A minibinder against a bacterial 4-oxalocrotonate tautomerase-like domain-containing protein

The target, a bacterial 4-oxalocrotonate tautomerase-like domain-containing protein, is represented by this sequence: MPYLQLDVPNHYPVEVKRGLAHRLGEKYARIMQTTPELVTVAFRELGEGGLWCCSAGEPEPAALLSCDIRRGRPPEQRAELAQALIDACVETLGLRSDRLAVEFTQHTSDEMYRAGRGWGTEWTPAEATNAA

The starting design is a minibinder of 76 residues: MSQEEIEAFGDAFSRETLQEMAKAYLAMAQSNMPKNNPEGRAAAMRMYEQLMGYLERNAGASDEERLRRYRRRRAQ

The two are predicted to dock like this:
């Protein structure tokens, strides 16, 4: 179910993105106490001039990490995850930490569907029952 | 990466994949394109060095051996 999307105003080598995807999945799995096999990572490489932080002055280039995660993770746990994902992106891609934001959207297990498998009812009992 | 993290990371990939990653990081570190971001070139060089160090430390272990180590670590 967890879907991590990184929007960046740049382009990176495939193998660098492969390594970062692995790191993000492992950090998610460790912090959220689940397996990385459930994590999907997308890169939206928007190119130079494709993503901006608007400000009181001139807009500045920025990056955004959108995290579609299961419901029921407390804010402190989500903050720990956000920081770990930011650190990995900064270290791997050389992004500025003060221009990378993280947003969360939270879902129940019946909000992810796979052809041939149906809804995410194969999640652990704790994950299936932690809906807010 | 911490030393523990780079060892786990490297164990997850074939030697060939790690070599391609290292090559990509070196190219990023040698690029003159990151205007106003010398930190990005430095970050790429650090990643390159960590991958090359991993490959040297683990030259004697097969891809299969390293993947088993990775999976065992995850199970703990």

The site centres on a target helix that presents Glu15, Val16, Arg18, Gly19, His22, Arg23, Glu26 and Lys27. Around it lie the target's Tyr12 and Pro13, its Pro36 and Glu37, and the stretch from Val90 to Arg96. The binder meets this surface with four helices, chiefly the first and second.

Every structure here is a model, and each effect on binding comes from calculation rather than experiment. Each step is compared with the reference, the best design up to that point, and its mutations are carried forward only if they improve on it.

Step 1. E20K, in the binder's second helix, leaves predicted binding about the same. The original glutamate rests against target Glu15, and so does the lysine. Reversing the charge beside an acidic residue might seem favorable, but no salt bridge appears, and the starting design remains the reference.

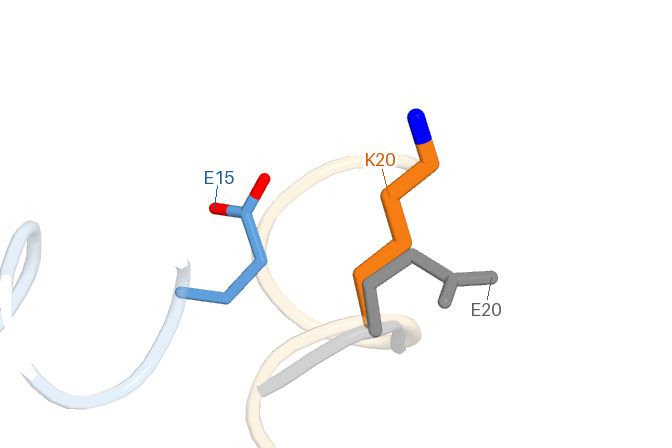
E20K beside target Glu15, with the old side chain in gray, the new one in orange and the target in blue. These views use one predicted model apiece and draw its polar contacts as dashes; the text counts only contacts that most of the models share.

Step 2. M28I, further along the second helix, is predicted to diminish binding. Binder Met28 lies against target Tyr12, Pro13 and Val16, whereas isoleucine keeps only the contact with Pro13. Both residues are hydrophobic, so the difference probably lies in shape: a long, flexible chain can spread across a patch that a shorter, branched one cannot cover.

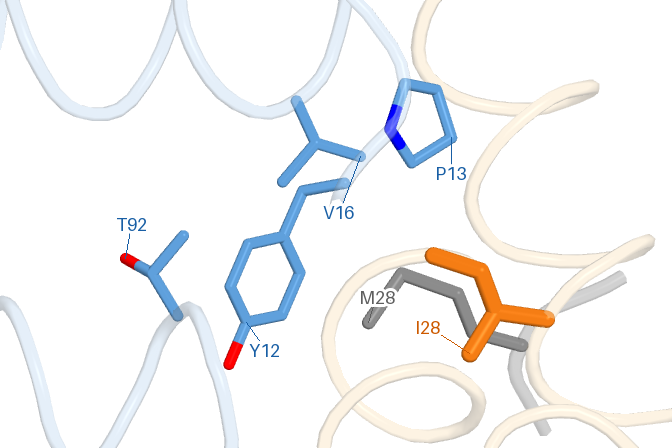
M28I among target Tyr12, Pro13, Val16 and Thr92.

Step 3. With M28G, predicted binding is far weaker. Glycine has no side chain to offer target Tyr12, Pro13 or Val16, and it makes no lasting contact with the target. The penalty at this position thus appears to grow as more of the patch is left uncovered. Binder Met28 stays.

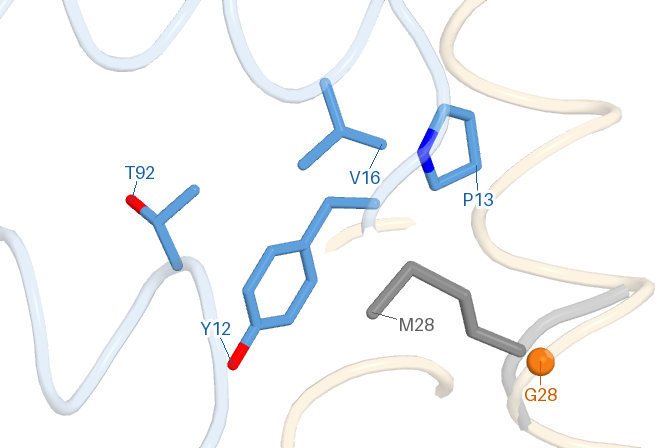
M28G with target Tyr12, Pro13, Val16 and Thr92.

Step 4. A12L in the first helix and Y25T in the second are together expected to reduce affinity sharply. Leucine turns a glancing contact with target His22 into a fuller one. Threonine, however, only grazes target Val16, where the tyrosine ring covers both Val16 and Thr92. Binder Tyr70 also loses its contact with target His22 and its hydrogen bond to Glu26. Removal of the ring is a plausible cause, though the two mutations cannot be judged separately.

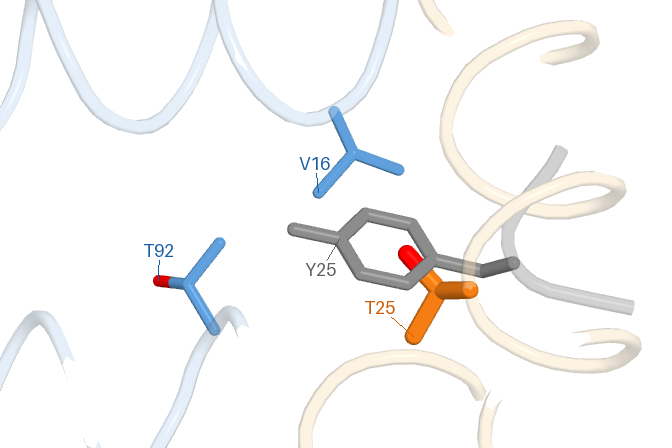
Y25T next to target Val16 and Thr92.

Step 5. Pairing Y25L with R74K, in the fourth helix, makes predicted binding much weaker. In the reference, binder Tyr25 sits on target Val16 and Thr92, and binder Arg74 leans on target Pro36. The variant cannot be placed reliably on the target, so there are no new contacts to interpret. Keeping a hydrophobic group at one position and a positive charge at the other does not suffice in this combination.

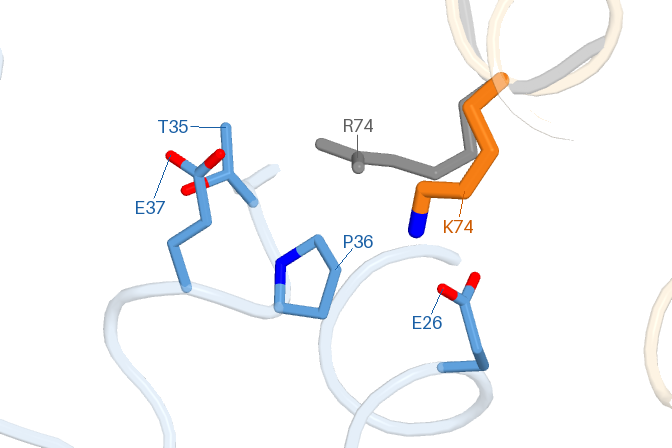
R74K near target Glu26, Thr35, Pro36 and Glu37, with the variant superimposed on the earlier design's pose.

Step 6. Y25H is predicted to boost binding, and the variant becomes the reference. Histidine keeps the tyrosine's contacts with target Val16 and Thr92, while binder Met28 gains one with target Leu93. A smaller ring may preserve the flat packing face and let the neighboring part of the helix settle more closely.

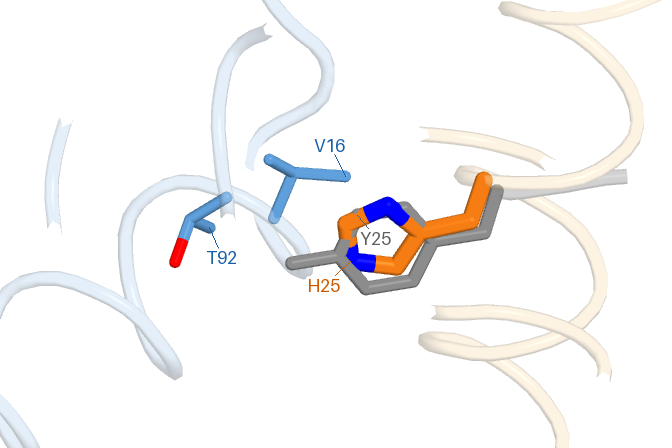
Y25H against target Val16 and Thr92.

Step 7. T17E, in the second helix, is expected to enhance affinity and joins Y25H in the reference. The threonine only brushes target Glu15 and Arg18. The longer glutamate lies along Arg18 and forms a salt bridge with it, which probably accounts for the gain. The improvement comes even though binder Glu20 now sits close to the like charge of target Glu15.

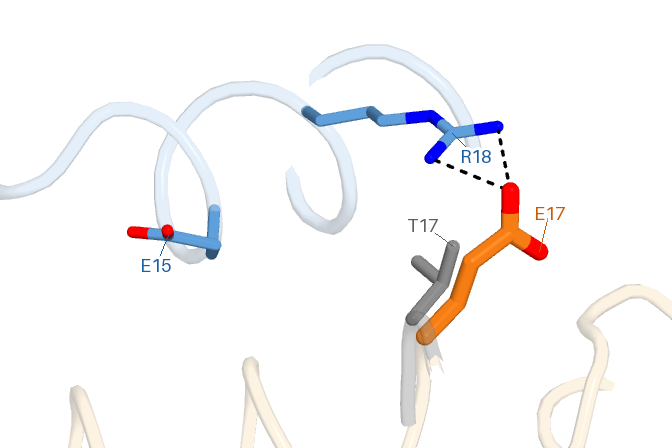
T17E with target Glu15 and Arg18.

Step 8. H25R is predicted to diminish binding greatly. Arginine still touches target Thr92 and donates hydrogen bonds to the backbone of Glu91 and Thr92, and binder Ala43 picks up a contact with target Glu91. The histidine's contact with target Val16, however, is gone. Hydrogen bonds at a protein surface compete with water, and here they seem poor compensation for a ring seated on a nonpolar side chain.

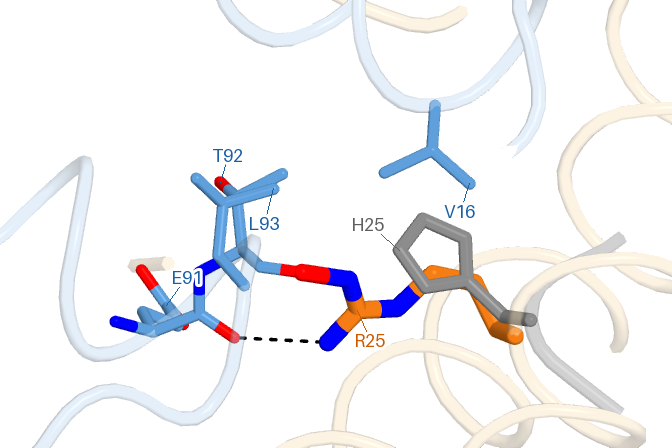
H25R among target Val16, Glu91, Thr92 and Leu93.

Step 9. H25F has little effect on predicted binding, so histidine is retained. Phenylalanine meets target Val16 and Thr92 just as histidine does. Since its ring has no polar atoms, the result suggests that shape matters more at this position than hydrogen bonding. Tyrosine may fall short of histidine because its hydroxyl adds length or is awkward to accommodate.

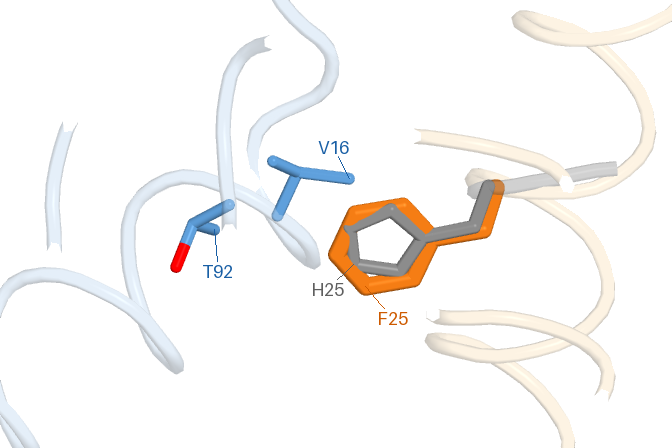
H25F beside target Val16 and Thr92.

Step 10. When E5M in the first helix is combined with M21D in the second, predicted binding is weaker. Binder Glu5 forms salt bridges with target Arg23 and Lys27, which methionine hardly reaches. The aspartate keeps the old methionine's contact with target Glu15, but brings a negative charge to it. Binder Glu17 also trades its salt bridge with target Arg18 for a backbone hydrogen bond. Poorer charge pairing is the likely explanation, and either mutation could contribute.

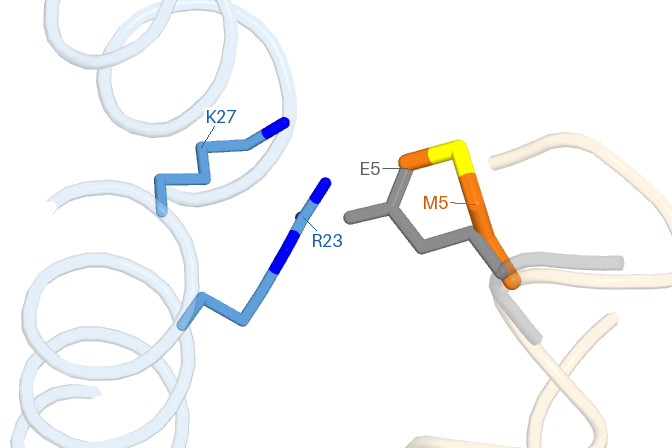
E5M facing target Arg23 and Lys27.

Step 11. E5W and A12Q, both in the first helix, are expected to reduce affinity by a wide margin. Tryptophan rests on target Arg23 but cannot reproduce the glutamate's salt bridges with Arg23 and Lys27. Glutamine improves on alanine's faint contact with target His22 and adds a hydrogen bond to it. Elsewhere, binder Met1, Tyr70 and Arg74 lose their packing against target Arg23, His22 and Pro36, respectively. Such scattered losses suggest that the bulkier pair shifts the way the binder sits.

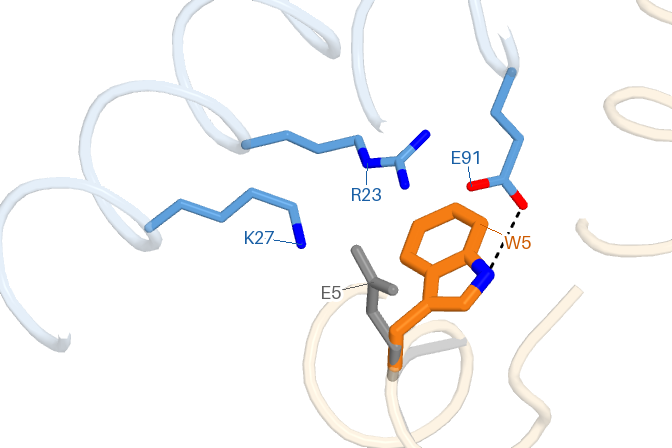
E5W with target Arg23, Lys27 and Glu91.

Step 12. A24L in the second helix, together with R74Y, is predicted to diminish binding. Leucine extends alanine's contact with target Pro13 to Val16. Tyrosine gives up the arginine's contact with target Pro36 to lie against Glu26 and hydrogen-bond to it. Binder Ala43 gains a contact with target Glu91, and binder Glu20 no longer crowds target Glu15. On the other hand, binder Met28 leaves target Pro13, and binder Glu17 loses its packing along target Arg18. The new contacts may come at the expense of better ones, but neither mutation can be singled out.

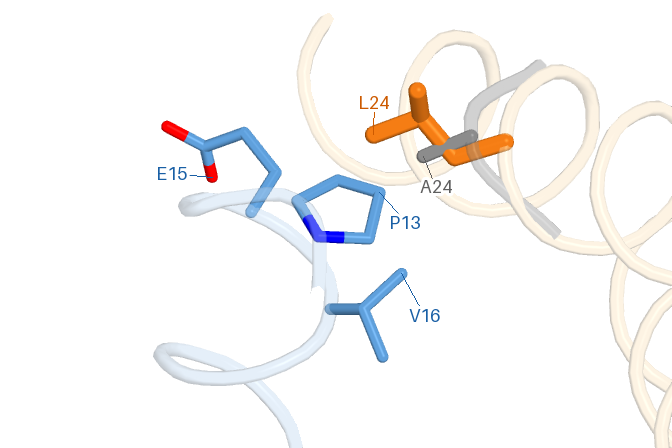
A24L near target Pro13, Glu15 and Val16.

Step 13. With F9G in the first helix and E20L in the second, predicted binding is far weaker. Binder Phe9 ordinarily lies over target Gly19, His22 and Arg23, where the glycine presumably leaves room for a ring. Leucine would remove the like-charge pairing with target Glu15, but the variant yields no trustworthy model of the complex. Loss of the ring, compounded by glycine's tendency to destabilize helices, is a reasonable suspect that this pair of mutations does not isolate.

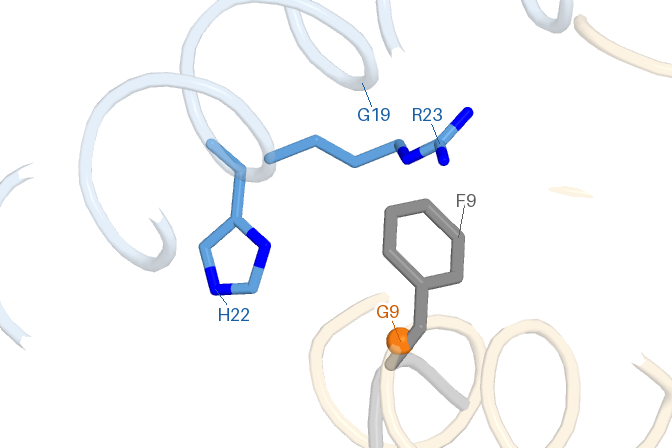
F9G opposite target Gly19, His22 and Arg23.

Step 14. M47L in the third helix and R74W in the fourth leave expected affinity essentially unchanged. Leucine, like methionine, touches target Glu91 and Thr92. Tryptophan keeps the contact with target Pro36 and spreads over Glu26, Ala29 and Arg30. Binder Met21 and Tyr70 gain packing against target Arg18 and Glu26, respectively, while binder His25 loses touch with target Thr92. The broader footprint brings no clear benefit, and neither mutation is kept.

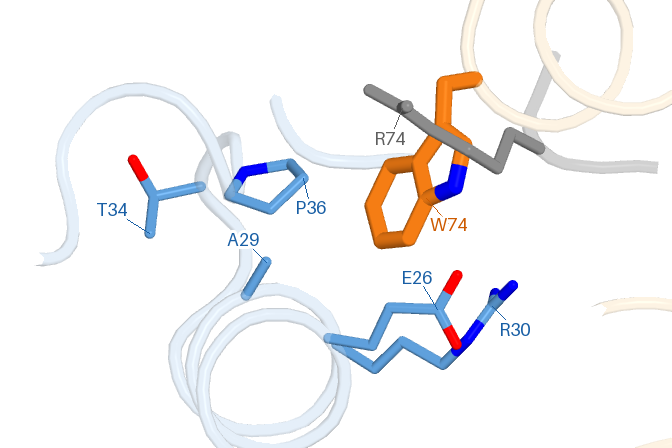
R74W among target Glu26, Ala29, Arg30, Thr34 and Pro36.

Step 15. P34V, in the loop after the binder's second helix, makes no appreciable difference to predicted binding. Neither proline nor valine engages the target consistently. The loop appears to tolerate losing proline's backbone constraint, and the reference stands.

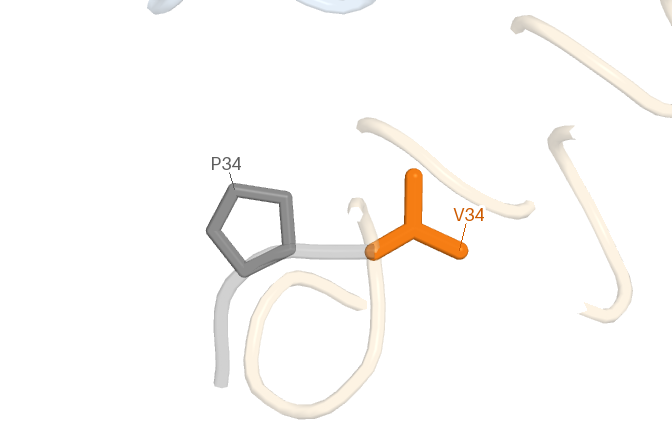
P34V, with the old binder superimposed on the new pose and no target residue near enough to be drawn.

Step 16. A24V and H25I, adjacent in the second helix, are expected to reduce affinity severely. In the reference, the alanine touches target Pro13 and the histidine covers target Val16 and Thr92. The variant's placement is too uncertain to show what replaces these contacts. Both new residues branch close to the backbone, which helices tend to disfavor, and the ring is lost as well. Either effect could matter.

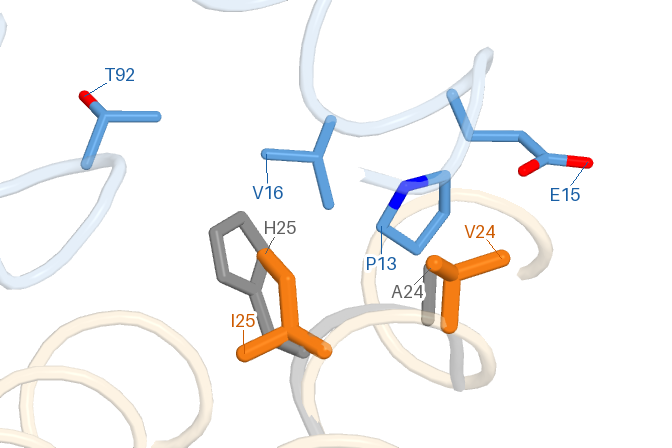
A24V and H25I near target Pro13, Glu15, Val16 and Thr92, with the variant superimposed on the earlier design's pose.

Step 17. With E20K and P34Y, predicted binding is stronger, and both mutations enter the reference. Where proline makes no lasting contact, tyrosine reaches target Gly94 and hydrogen-bonds to the backbone of Leu93. Lysine rests against target Glu15 in place of a like-charged glutamate, and binder Arg74 gains a salt bridge with target Glu37. The neutral result for E20K in step 1 might point to the tyrosine. However, the like-charge contact appears only after T17E, so lysine may now help too, and the gain belongs to the pair.

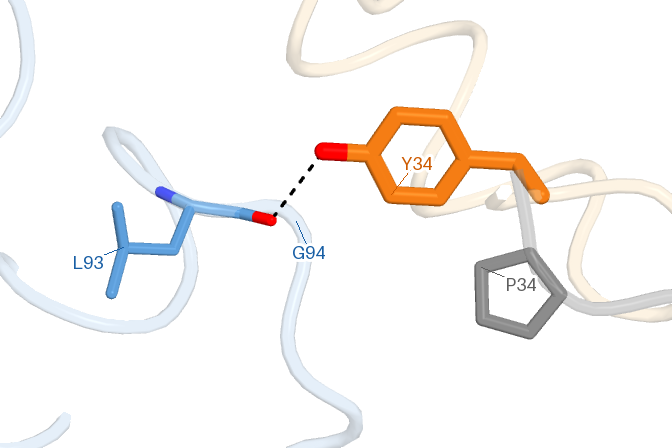
P34Y beside target Leu93 and Gly94, with the old binder superimposed on the new pose.

Step 18. N37Q, in the same binder loop, leaves predicted binding much as it is. Asparagine hydrogen-bonds to the backbone of target Gly94, whereas the longer glutamine only skims Gly94 and Arg96. That hydrogen bond therefore seems to contribute little, and the mutation is not carried forward.

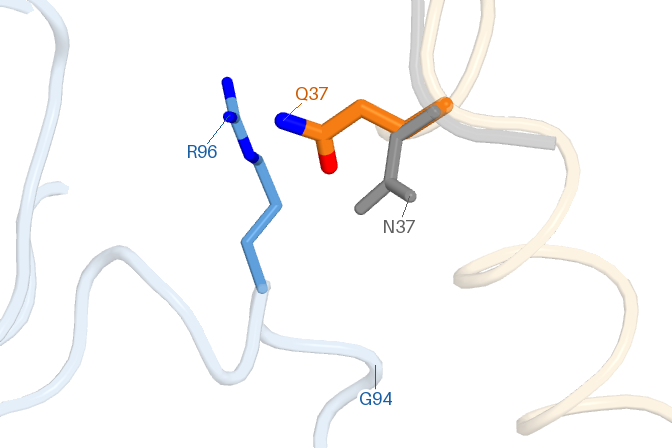
N37Q next to target Gly94 and Arg96.

The best design overall is the reference from step 17, which carries T17E, E20K, Y25H and P34Y. Its predicted binding is far stronger than that of the starting design, and its interface is modelled with confidence.

Its sequence is: MSQEEIEAFGDAFSREELQKMAKAHLAMAQSNMYKNNPEGRAAAMRMYEQLMGYLERNAGASDEERLRRYRRRRAQ

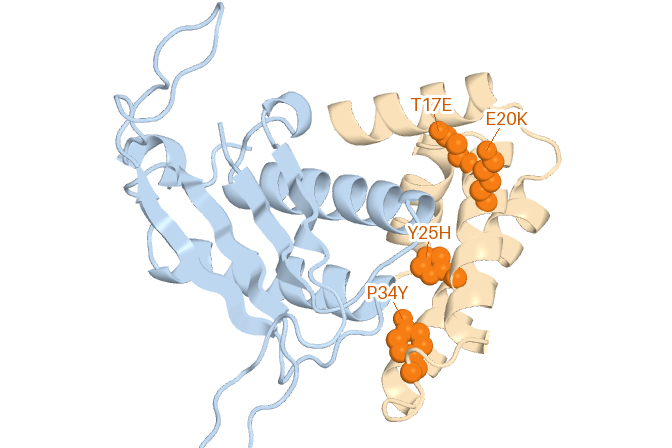
The whole final complex, with the target in pale blue, the binder in pale orange and the side chains that differ from the start as orange spheres.

Against this target, the predictions favor closely fitted packing from the binder's second helix. Position 25 is best served by a compact aromatic ring, histidine or phenylalanine, over target Val16 and Thr92. Arginine fares badly there, as do the paired mutations that include threonine, leucine or isoleucine. At binder position 28, the reach of methionine across target Tyr12, Pro13 and Val16 is preferred to a branched or absent side chain. Binder Phe9 over target Gly19 and a small residue at binder position 24 also seem worth keeping, although that evidence comes only from paired mutations.

Around this packing, the predictions favor complementary charges: glutamate at binder position 17 for target Arg18, and probably at position 5 for target Arg23 and Lys27. They also favor lysine at binder position 20 in combination with a tyrosine at 34 that reaches the backbone of target Leu93. They give no general reward for extra bulk or extra hydrogen bonds, and they disfavor designs that gain these while giving up the central packing or the salt bridges.